Interviewer: What surface does this binder cover?

Designer: Mostly a stretch of beta strands, where hydrophobic side chains lie among arginines and histidines. The target is a Lysobacter protein of the polyketide cyclase / dehydrase and lipid transport family, and the 65-residue minibinder lays two helices across it. All structures and binding outcomes here are computed, not measured.

Interviewer: The target sequence is: MTPSSHAHSIAVGACVRVDASPAAIWDCLIDLDAWPHWHEHIRVAHRIGPAQPGTALCWREHEALAVARLTWVEPGRRLEWALLHGPWPGLHRWRIEESAGGALVCHARTLALTDTQQDARLLRARLLDTINDWNSRLQAHHARERAA

The starting binder is: SDQDLLNADLPRYFAEYAPRIERLKKEVAASKDGEKKEELERQLAIAIAVYDIMELFAKKFGLIN

Folding the sequences together gives this model.
Amino acid sequence: MTPSSHAHSIAVGACVRVDASPAAIWDCLIDLDAWPHWHEHIRVAHRIGPAQPGTALCWREHEALAVARLTWVEPGRRLEWALLHGPWPGLHRWRIEESAGGALVCHARTLALTDTQQDARLLRARLLDTINDWNSRLQAHHARERAA
Amino acid sequence: SDQDLLNADLPRYFAEYAPRIERLKKEVAASKDGEKKEELERQLAIAIAVYDIMELFAKKFGLIN
């Protein structure tokens, strides 16, 4: 048994403040059909069925198809899915906590490193970039909604 | 349109995943190494799940019945 093929995983996350209620933010995250409205690199997205564990998600981000299943659904507080097909398959986790005047939204990804991963710091940086991009777009969406 | 994007992608993904699933079934059946067999079974389960989800999306958009 080699440690590199068996043992290594990576977890990366970041949080932002969002000027909206936890319920509004959660509604935004679970309504995949509306994702293209606030995430310009998503042209189509759909949740097939009710918001519960096991429910399938599919969307196109940039030029790649993403396929996932919901794994944890806690309205207003926690949303998780397993990305089964797409860039860097693994677990996506969202937590939303009420914070004076709005909410703190944390987004994290967990995935196993493969034996072919030669620079975990580069992969970590790429994952953090995507996390920050999603967080920034969610934050900007609610800021624009408030100003309207 | 959403339909146009899916028309371009889904047939290619089906063509990729169907033979992958068949190959994985054969490799699982042939495997004698417990640890290797468990890994192949995980890969097979994921490929089947992806195929099934893509099929649901194709039905949603009228690409198959």

What's the verdict on L6->F/I46->T in the binder?

Designer: L6 has no stable contact, and I46 only grazes target L84. The prediction is very favourable: binding improves greatly. F6 nestles among target V44, H46, C58, R60 and L65, T46 meets target L84, and binder Q3 gains a hydrogen bond to target H46. The ring probably fills unused space, though either replacement could contribute. This becomes the working design.

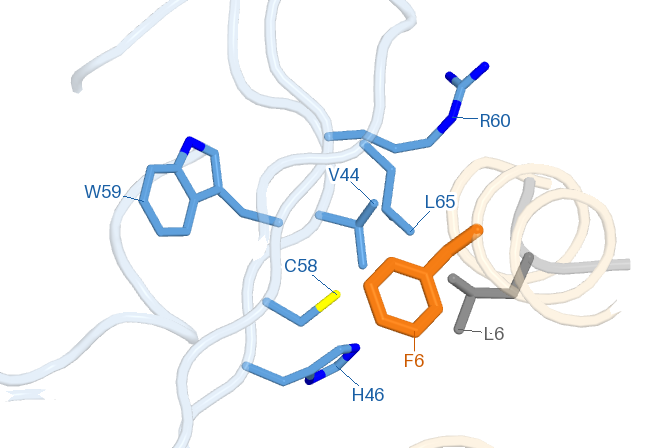
L6->F beside target V44, H46, C58, R60 and L65, with the old side chain gray, the new orange and target residues blue. Each close-up shows one of several predicted models, with close polar atoms joined by dashes; the discussion ignores those that don't recur across predictions.

Interviewer: Would Q3->K/Y13->F/M54->L hold the target more firmly?

Designer: Q3 bonds to target H46, Y13 touches target L65 and H85, and M54 touches target L65 and V67. No, far less firmly, by prediction. F13 keeps its partners, L54 keeps only V67, and K3 loses the hydrogen bond, which may be the cost.

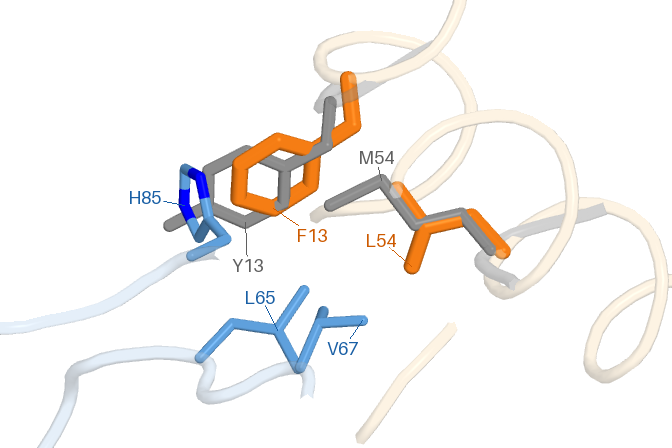
Y13->F and M54->L near target L65, V67 and H85.

Interviewer: Is F6->Y likely to make the binder stickier?

Designer: F6 occupies the patch around target C58. No, we expect it to be much less sticky. Tyrosine only brushes target V44 and H46, and binder Q3 loses its bond. The site seems unable to accommodate the added hydroxyl.

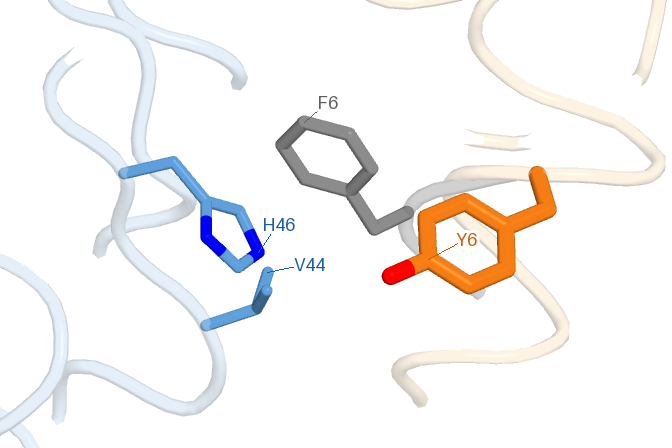
F6->Y near target V44 and H46, with the old binder laid onto the new pose.

Interviewer: Does binding rise after D2->Q/K60->F?

Designer: D2 rests against target R43, and K60 against target I48. No, predicted binding falls sharply, and the candidate has no reliable placement. Losing a negative charge beside arginine may matter, but the contacts can't settle that.

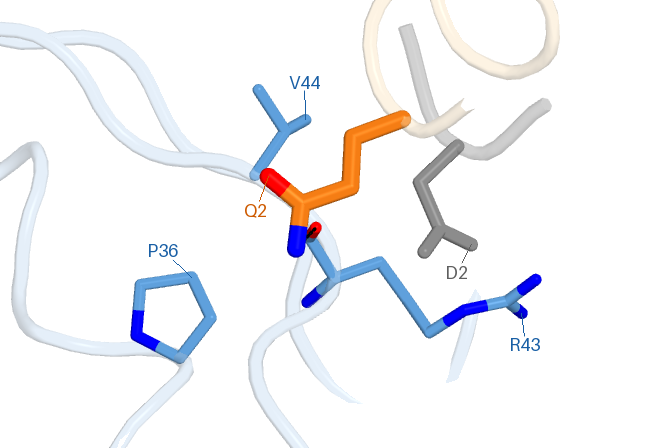
D2->Q with target P36, R43 and V44.

Interviewer: What happens with Y13->V/F57->Y/F61->W?

Designer: Y13 touches target L65 and H85; F57 spans target H46, I48, A56, L57 and C58; F61 meets target H46. Modelled binding weakens. W61 keeps its partner, but V13 scarcely reaches L65, and Y57 loses A56 and L57. Thinner packing is a plausible cause.

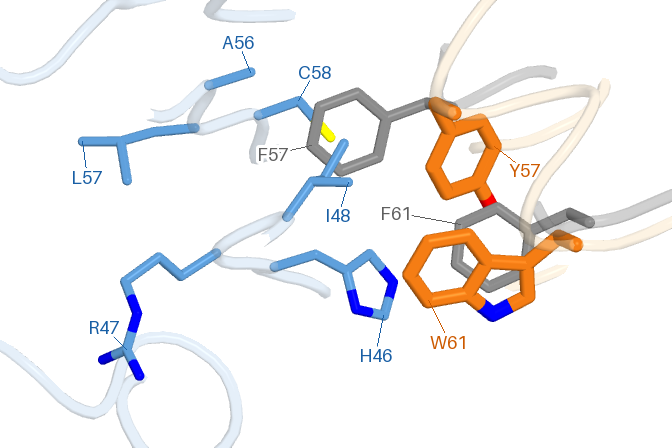
F57->Y and F61->W against target H46, I48, A56, L57 and C58.

Interviewer: Would F61->Y outcompete the working design?

Designer: F61 leans on target H46. No, it's predicted to lose heavily. Tyrosine keeps that contact and adds a hydrogen bond, so the contacts don't explain the loss. Perhaps stripping water from the hydroxyl costs more than the bond repays.

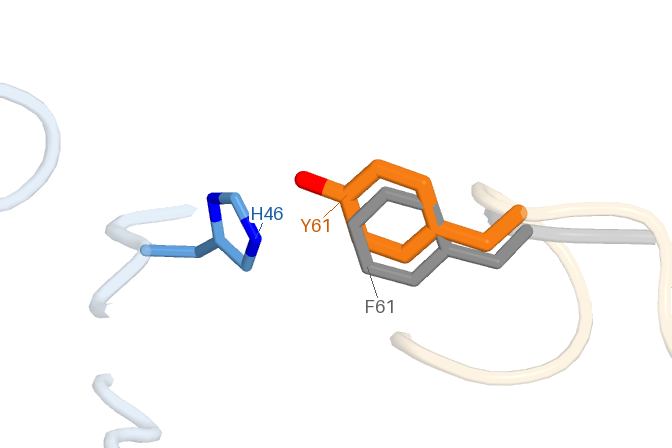
F61->Y beside target H46.

Interviewer: What's the verdict on F6->L/T46->I/M54->A?

Designer: F6 covers the target's C58 patch, T46 its L84, and M54 its L65 and V67. Very unfavourable, with much weaker predicted binding and no dependable pose. Undoing both earlier replacements while shortening M54 probably removes too much packing.

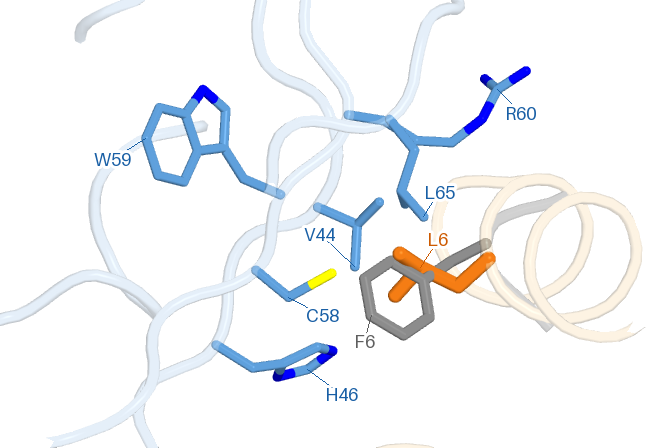
F6->L near target V44, C58 and L65, with the candidate laid onto the earlier pose.

Interviewer: Would L5->Y/F6->V/D9->E grip more firmly?

Designer: L5 and F6 both touch target R60, and D9 forms a salt bridge with it. No, the modelled grip is far looser. Y5 hydrogen-bonds to the backbone of target L65, but V6 and E9 make no lasting contacts. One new bond apparently can't replace the ring and the bridge.

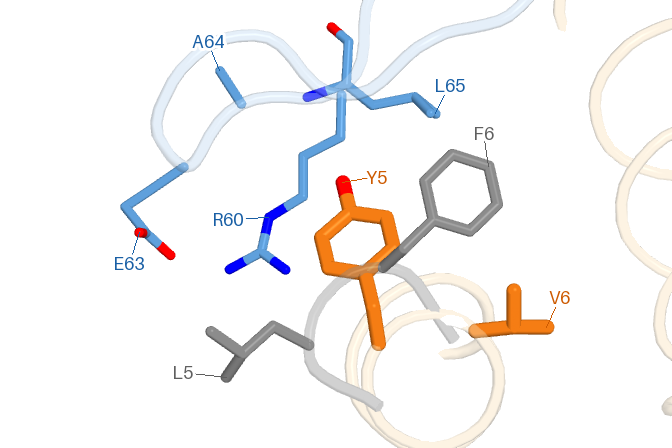
F6->V and L5->Y near target R60 and L65, with the old binder laid onto the new pose.

Interviewer: Is A49->L/M54->R/F57->Y likely to be stickier?

Designer: A49 skims target R69 and L84, M54 touches target L65 and V67, and F57 lies around target I48. No, far less sticky in the prediction. The binder changes pose: L49 meets target V44, A45, C58 and W59, Y57 moves to target V67, and R54 lacks a partner. A charge may be unwelcome in that hydrophobic spot.

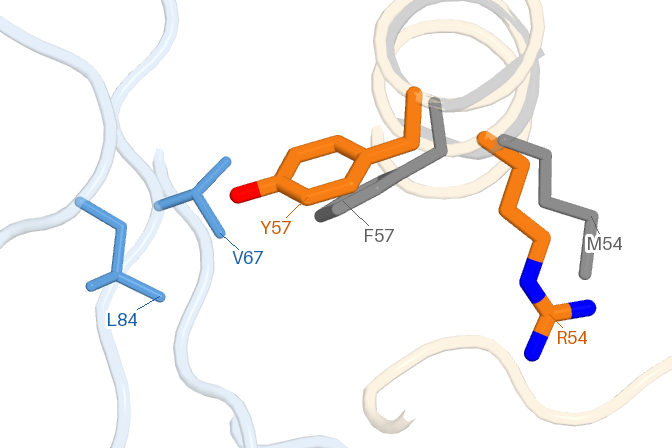
F57->Y and M54->R near target V67 and L84, with the old binder laid onto the new pose.

Interviewer: Does binding rise after F6->L/F61->Q?

Designer: Both rings touch target H46, and F6 covers the neighbouring patch too. No, computed binding falls steeply, with no trustworthy pose. Each helix probably loses an aromatic support.

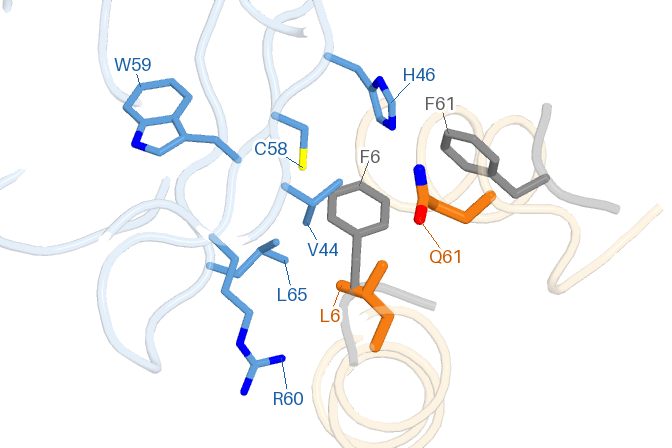
F6->L and F61->Q with target V44, H46, C58, R60 and L65.

Interviewer: What happens if we go with M54->L alone?

Designer: M54 contacts target L65 and V67. Predicted binding improves, and L54 joins the working design. It retains only V67, so added contact isn't the explanation. Leucine is less flexible and may lose less freedom on binding.

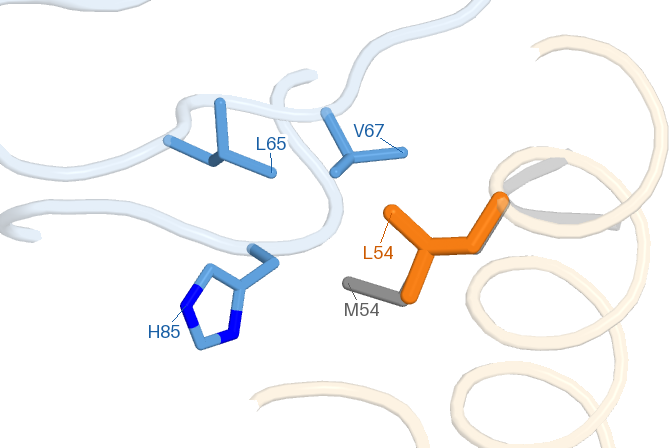
M54->L near target L65, V67 and H85.

Interviewer: Would L5->D/P11->K/S31->A outcompete that design?

Designer: L5 touches target R60, while P11 and S31 have no regular partners. Yes, it's predicted to, and all three are kept. D5 adds a salt bridge to R60, and binder F6 now reaches target W59. Removing proline may also steady the first helix, so the credit can't be assigned.

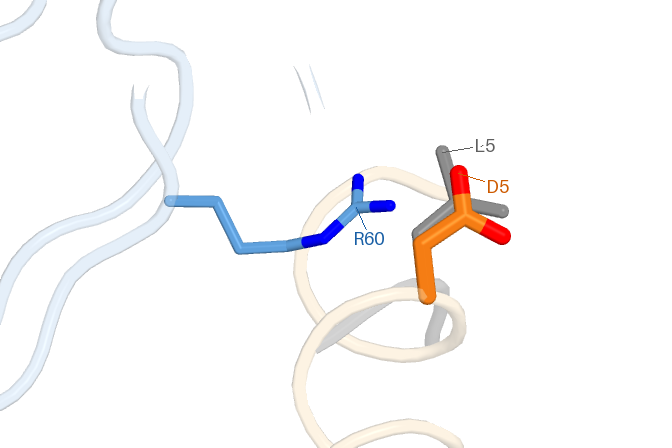
L5->D beside target R60.

Interviewer: What's the verdict on L54->W?

Designer: L54 now only grazes target L65 and V67. Unfavourable, with far weaker predicted binding. Tryptophan presses against target V67 and H85, but binder D5 loses its salt bridge and binder F57 loses target R47. The bulk may disturb how the helices sit.

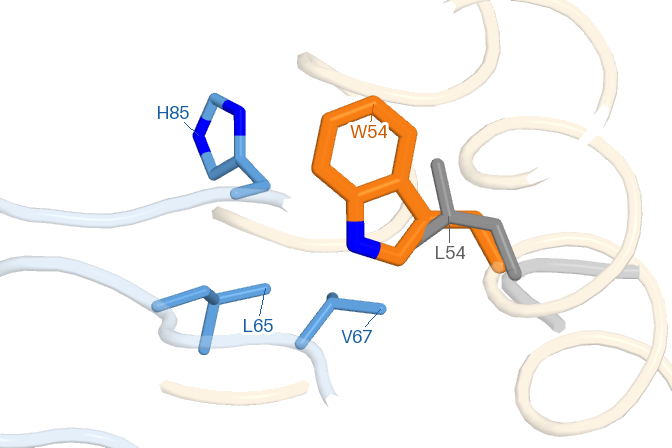
L54->W near target L65, V67 and H85.

Interviewer: Would A18->G/E27->Q hold on more firmly?

Designer: Neither A18 nor E27 engages the target. No, about as firmly as before, by prediction. The new residues don't engage it either, which probably explains the tie. The working design stays.

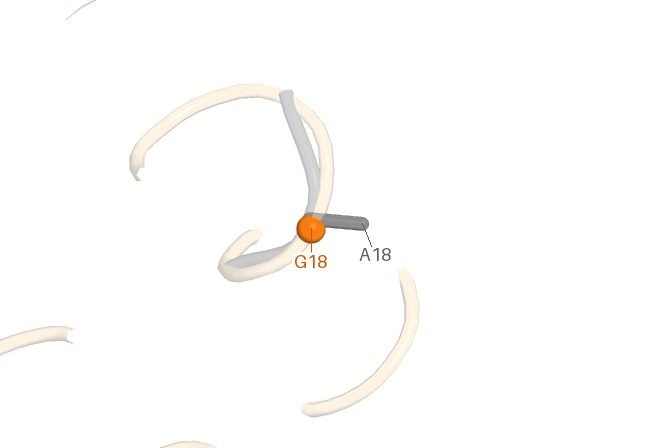
A18->G, with no target residue near enough to draw.

Interviewer: Is D9->T/L54->W likely to be stickier?

Designer: D9 pairs with target R60 and touches target L65, which L54 skims. No, we expect much weaker binding. W54 contacts target L65, V67 and H85, while T9 keeps L65 but loses the bridge. Both bulk and lost charge may hurt.

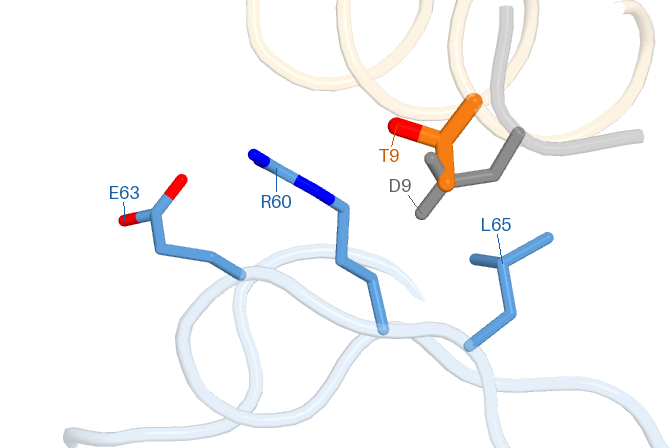
D9->T near target R60, E63 and L65.

Interviewer: Does binding rise after D2->L/D9->V/L10->Q?

Designer: D2 and D9 form salt bridges with target R43 and R60 respectively, and L10 brushes target C58. No, modelled binding drops a long way. None of the new residues holds a contact, suggesting that the acids help secure this helix.

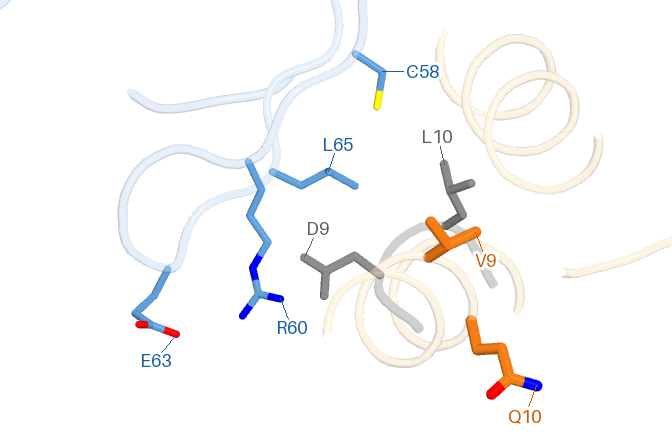
D9->V and L10->Q near target C58, R60 and L65.

Interviewer: What happens with L10->R/F61->Y?

Designer: L10 lightly touches target C58, and F61 meets target H46. Predicted binding gets far weaker. R10 finds no partner, and Y61 bonds to H46 while binder Q3 and F6 lose hold of it. Tyrosine alone does poorly too, so arginine's share is unclear.

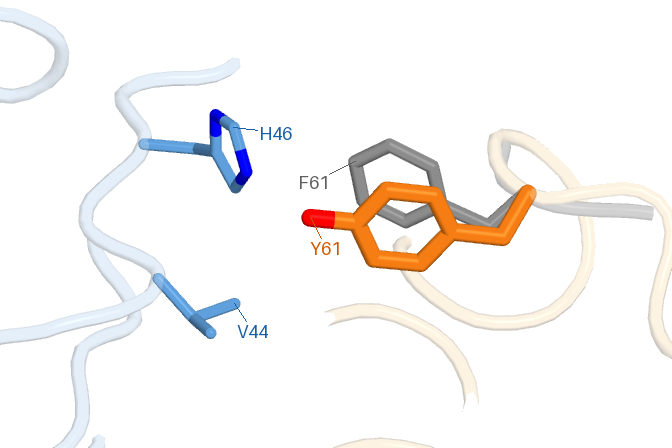
F61->Y near target V44 and H46.

Interviewer: Would Y13->F outcompete the working design?

Designer: Y13 lies against target L65 and H85. Plausibly not; they're predicted to be evenly matched, and Y13 stays. Phenylalanine keeps both contacts, so the hydroxyl looks dispensable. Since M54->L alone helps, Q3->K becomes the likeliest culprit in the earlier candidate combining all three.

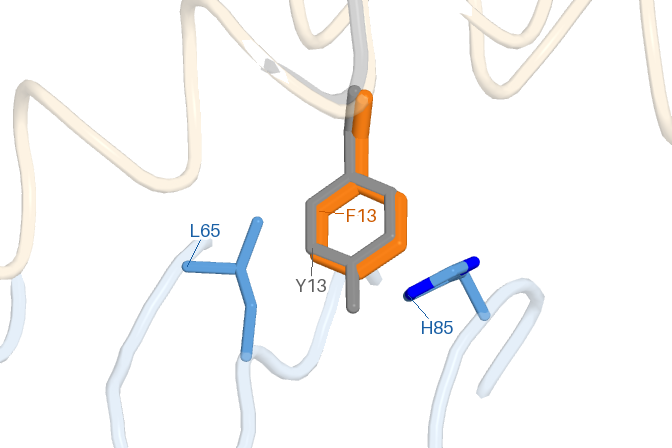
Y13->F beside target L65 and H85.

Interviewer: What's the verdict on D5->L/G34->S/E55->R?

Designer: D5 bridges to target R60, while G34 and E55 make no sustained contact. Neutral: computed binding is about unchanged, and none is adopted. L5 still touches R60. That bridge appears optional, unless the other replacements offset its loss.

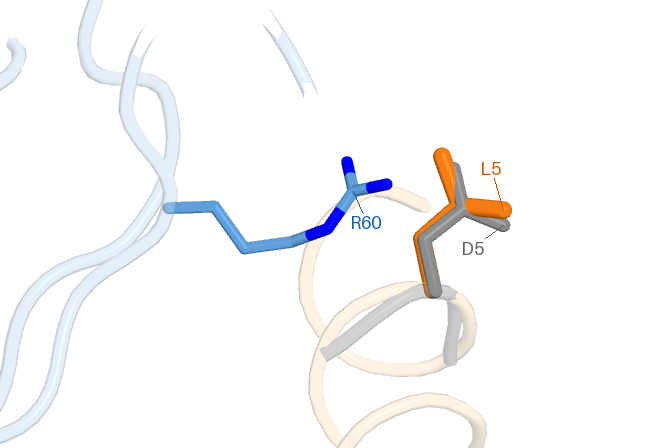
D5->L beside target R60.

Interviewer: Which design comes out best overall?

Designer: The one carrying L5->D/L6->F/P11->K/S31->A/I46->T/M54->L. It's predicted to bind far better than the start, with a confidently modelled interface.

Its sequence is: SDQDDFNADLKRYFAEYAPRIERLKKEVAAAKDGEKKEELERQLATAIAVYDILELFAKKFGLIN

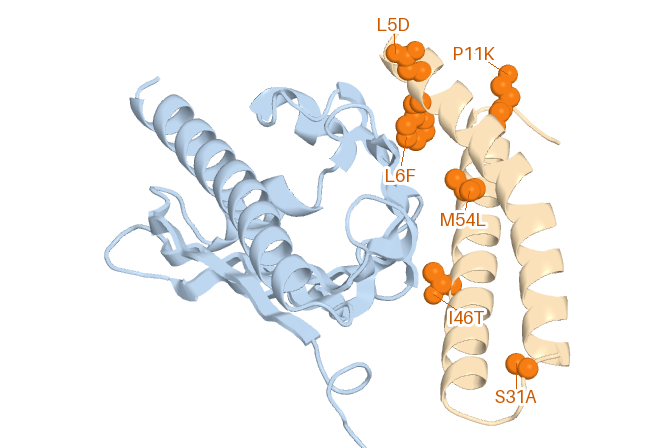
The final complex, with the target pale blue, the binder pale orange and side chains that differ from the start as orange spheres.

Interviewer: So what does this target want from a binder?

Designer: The predictions favour phenylalanine at binder positions 6, 57 and 61, covering the strands around target H46 and C58. They favour aspartates at 2 and 9, facing target R43 and R60, and glutamine at 3 to bond with target H46, though the evidence for those three and for 57 comes from combined replacements. Position 13 suits either tyrosine or phenylalanine, 54 suits leucine, and 5 accepts aspartate or leucine. Binder Y17, T46 and V50 cover target L84 and H85, and binder I53 and L56 add hydrophobic contact, but none is tested alone.

The predictions disfavour tyrosine at 6 or 61, tryptophan at 54, and combinations that shrink F6 or remove D2 or D9. An extra hydrogen bond or a larger side chain can accompany weaker modelled binding, so judge each by what happens across the whole interface.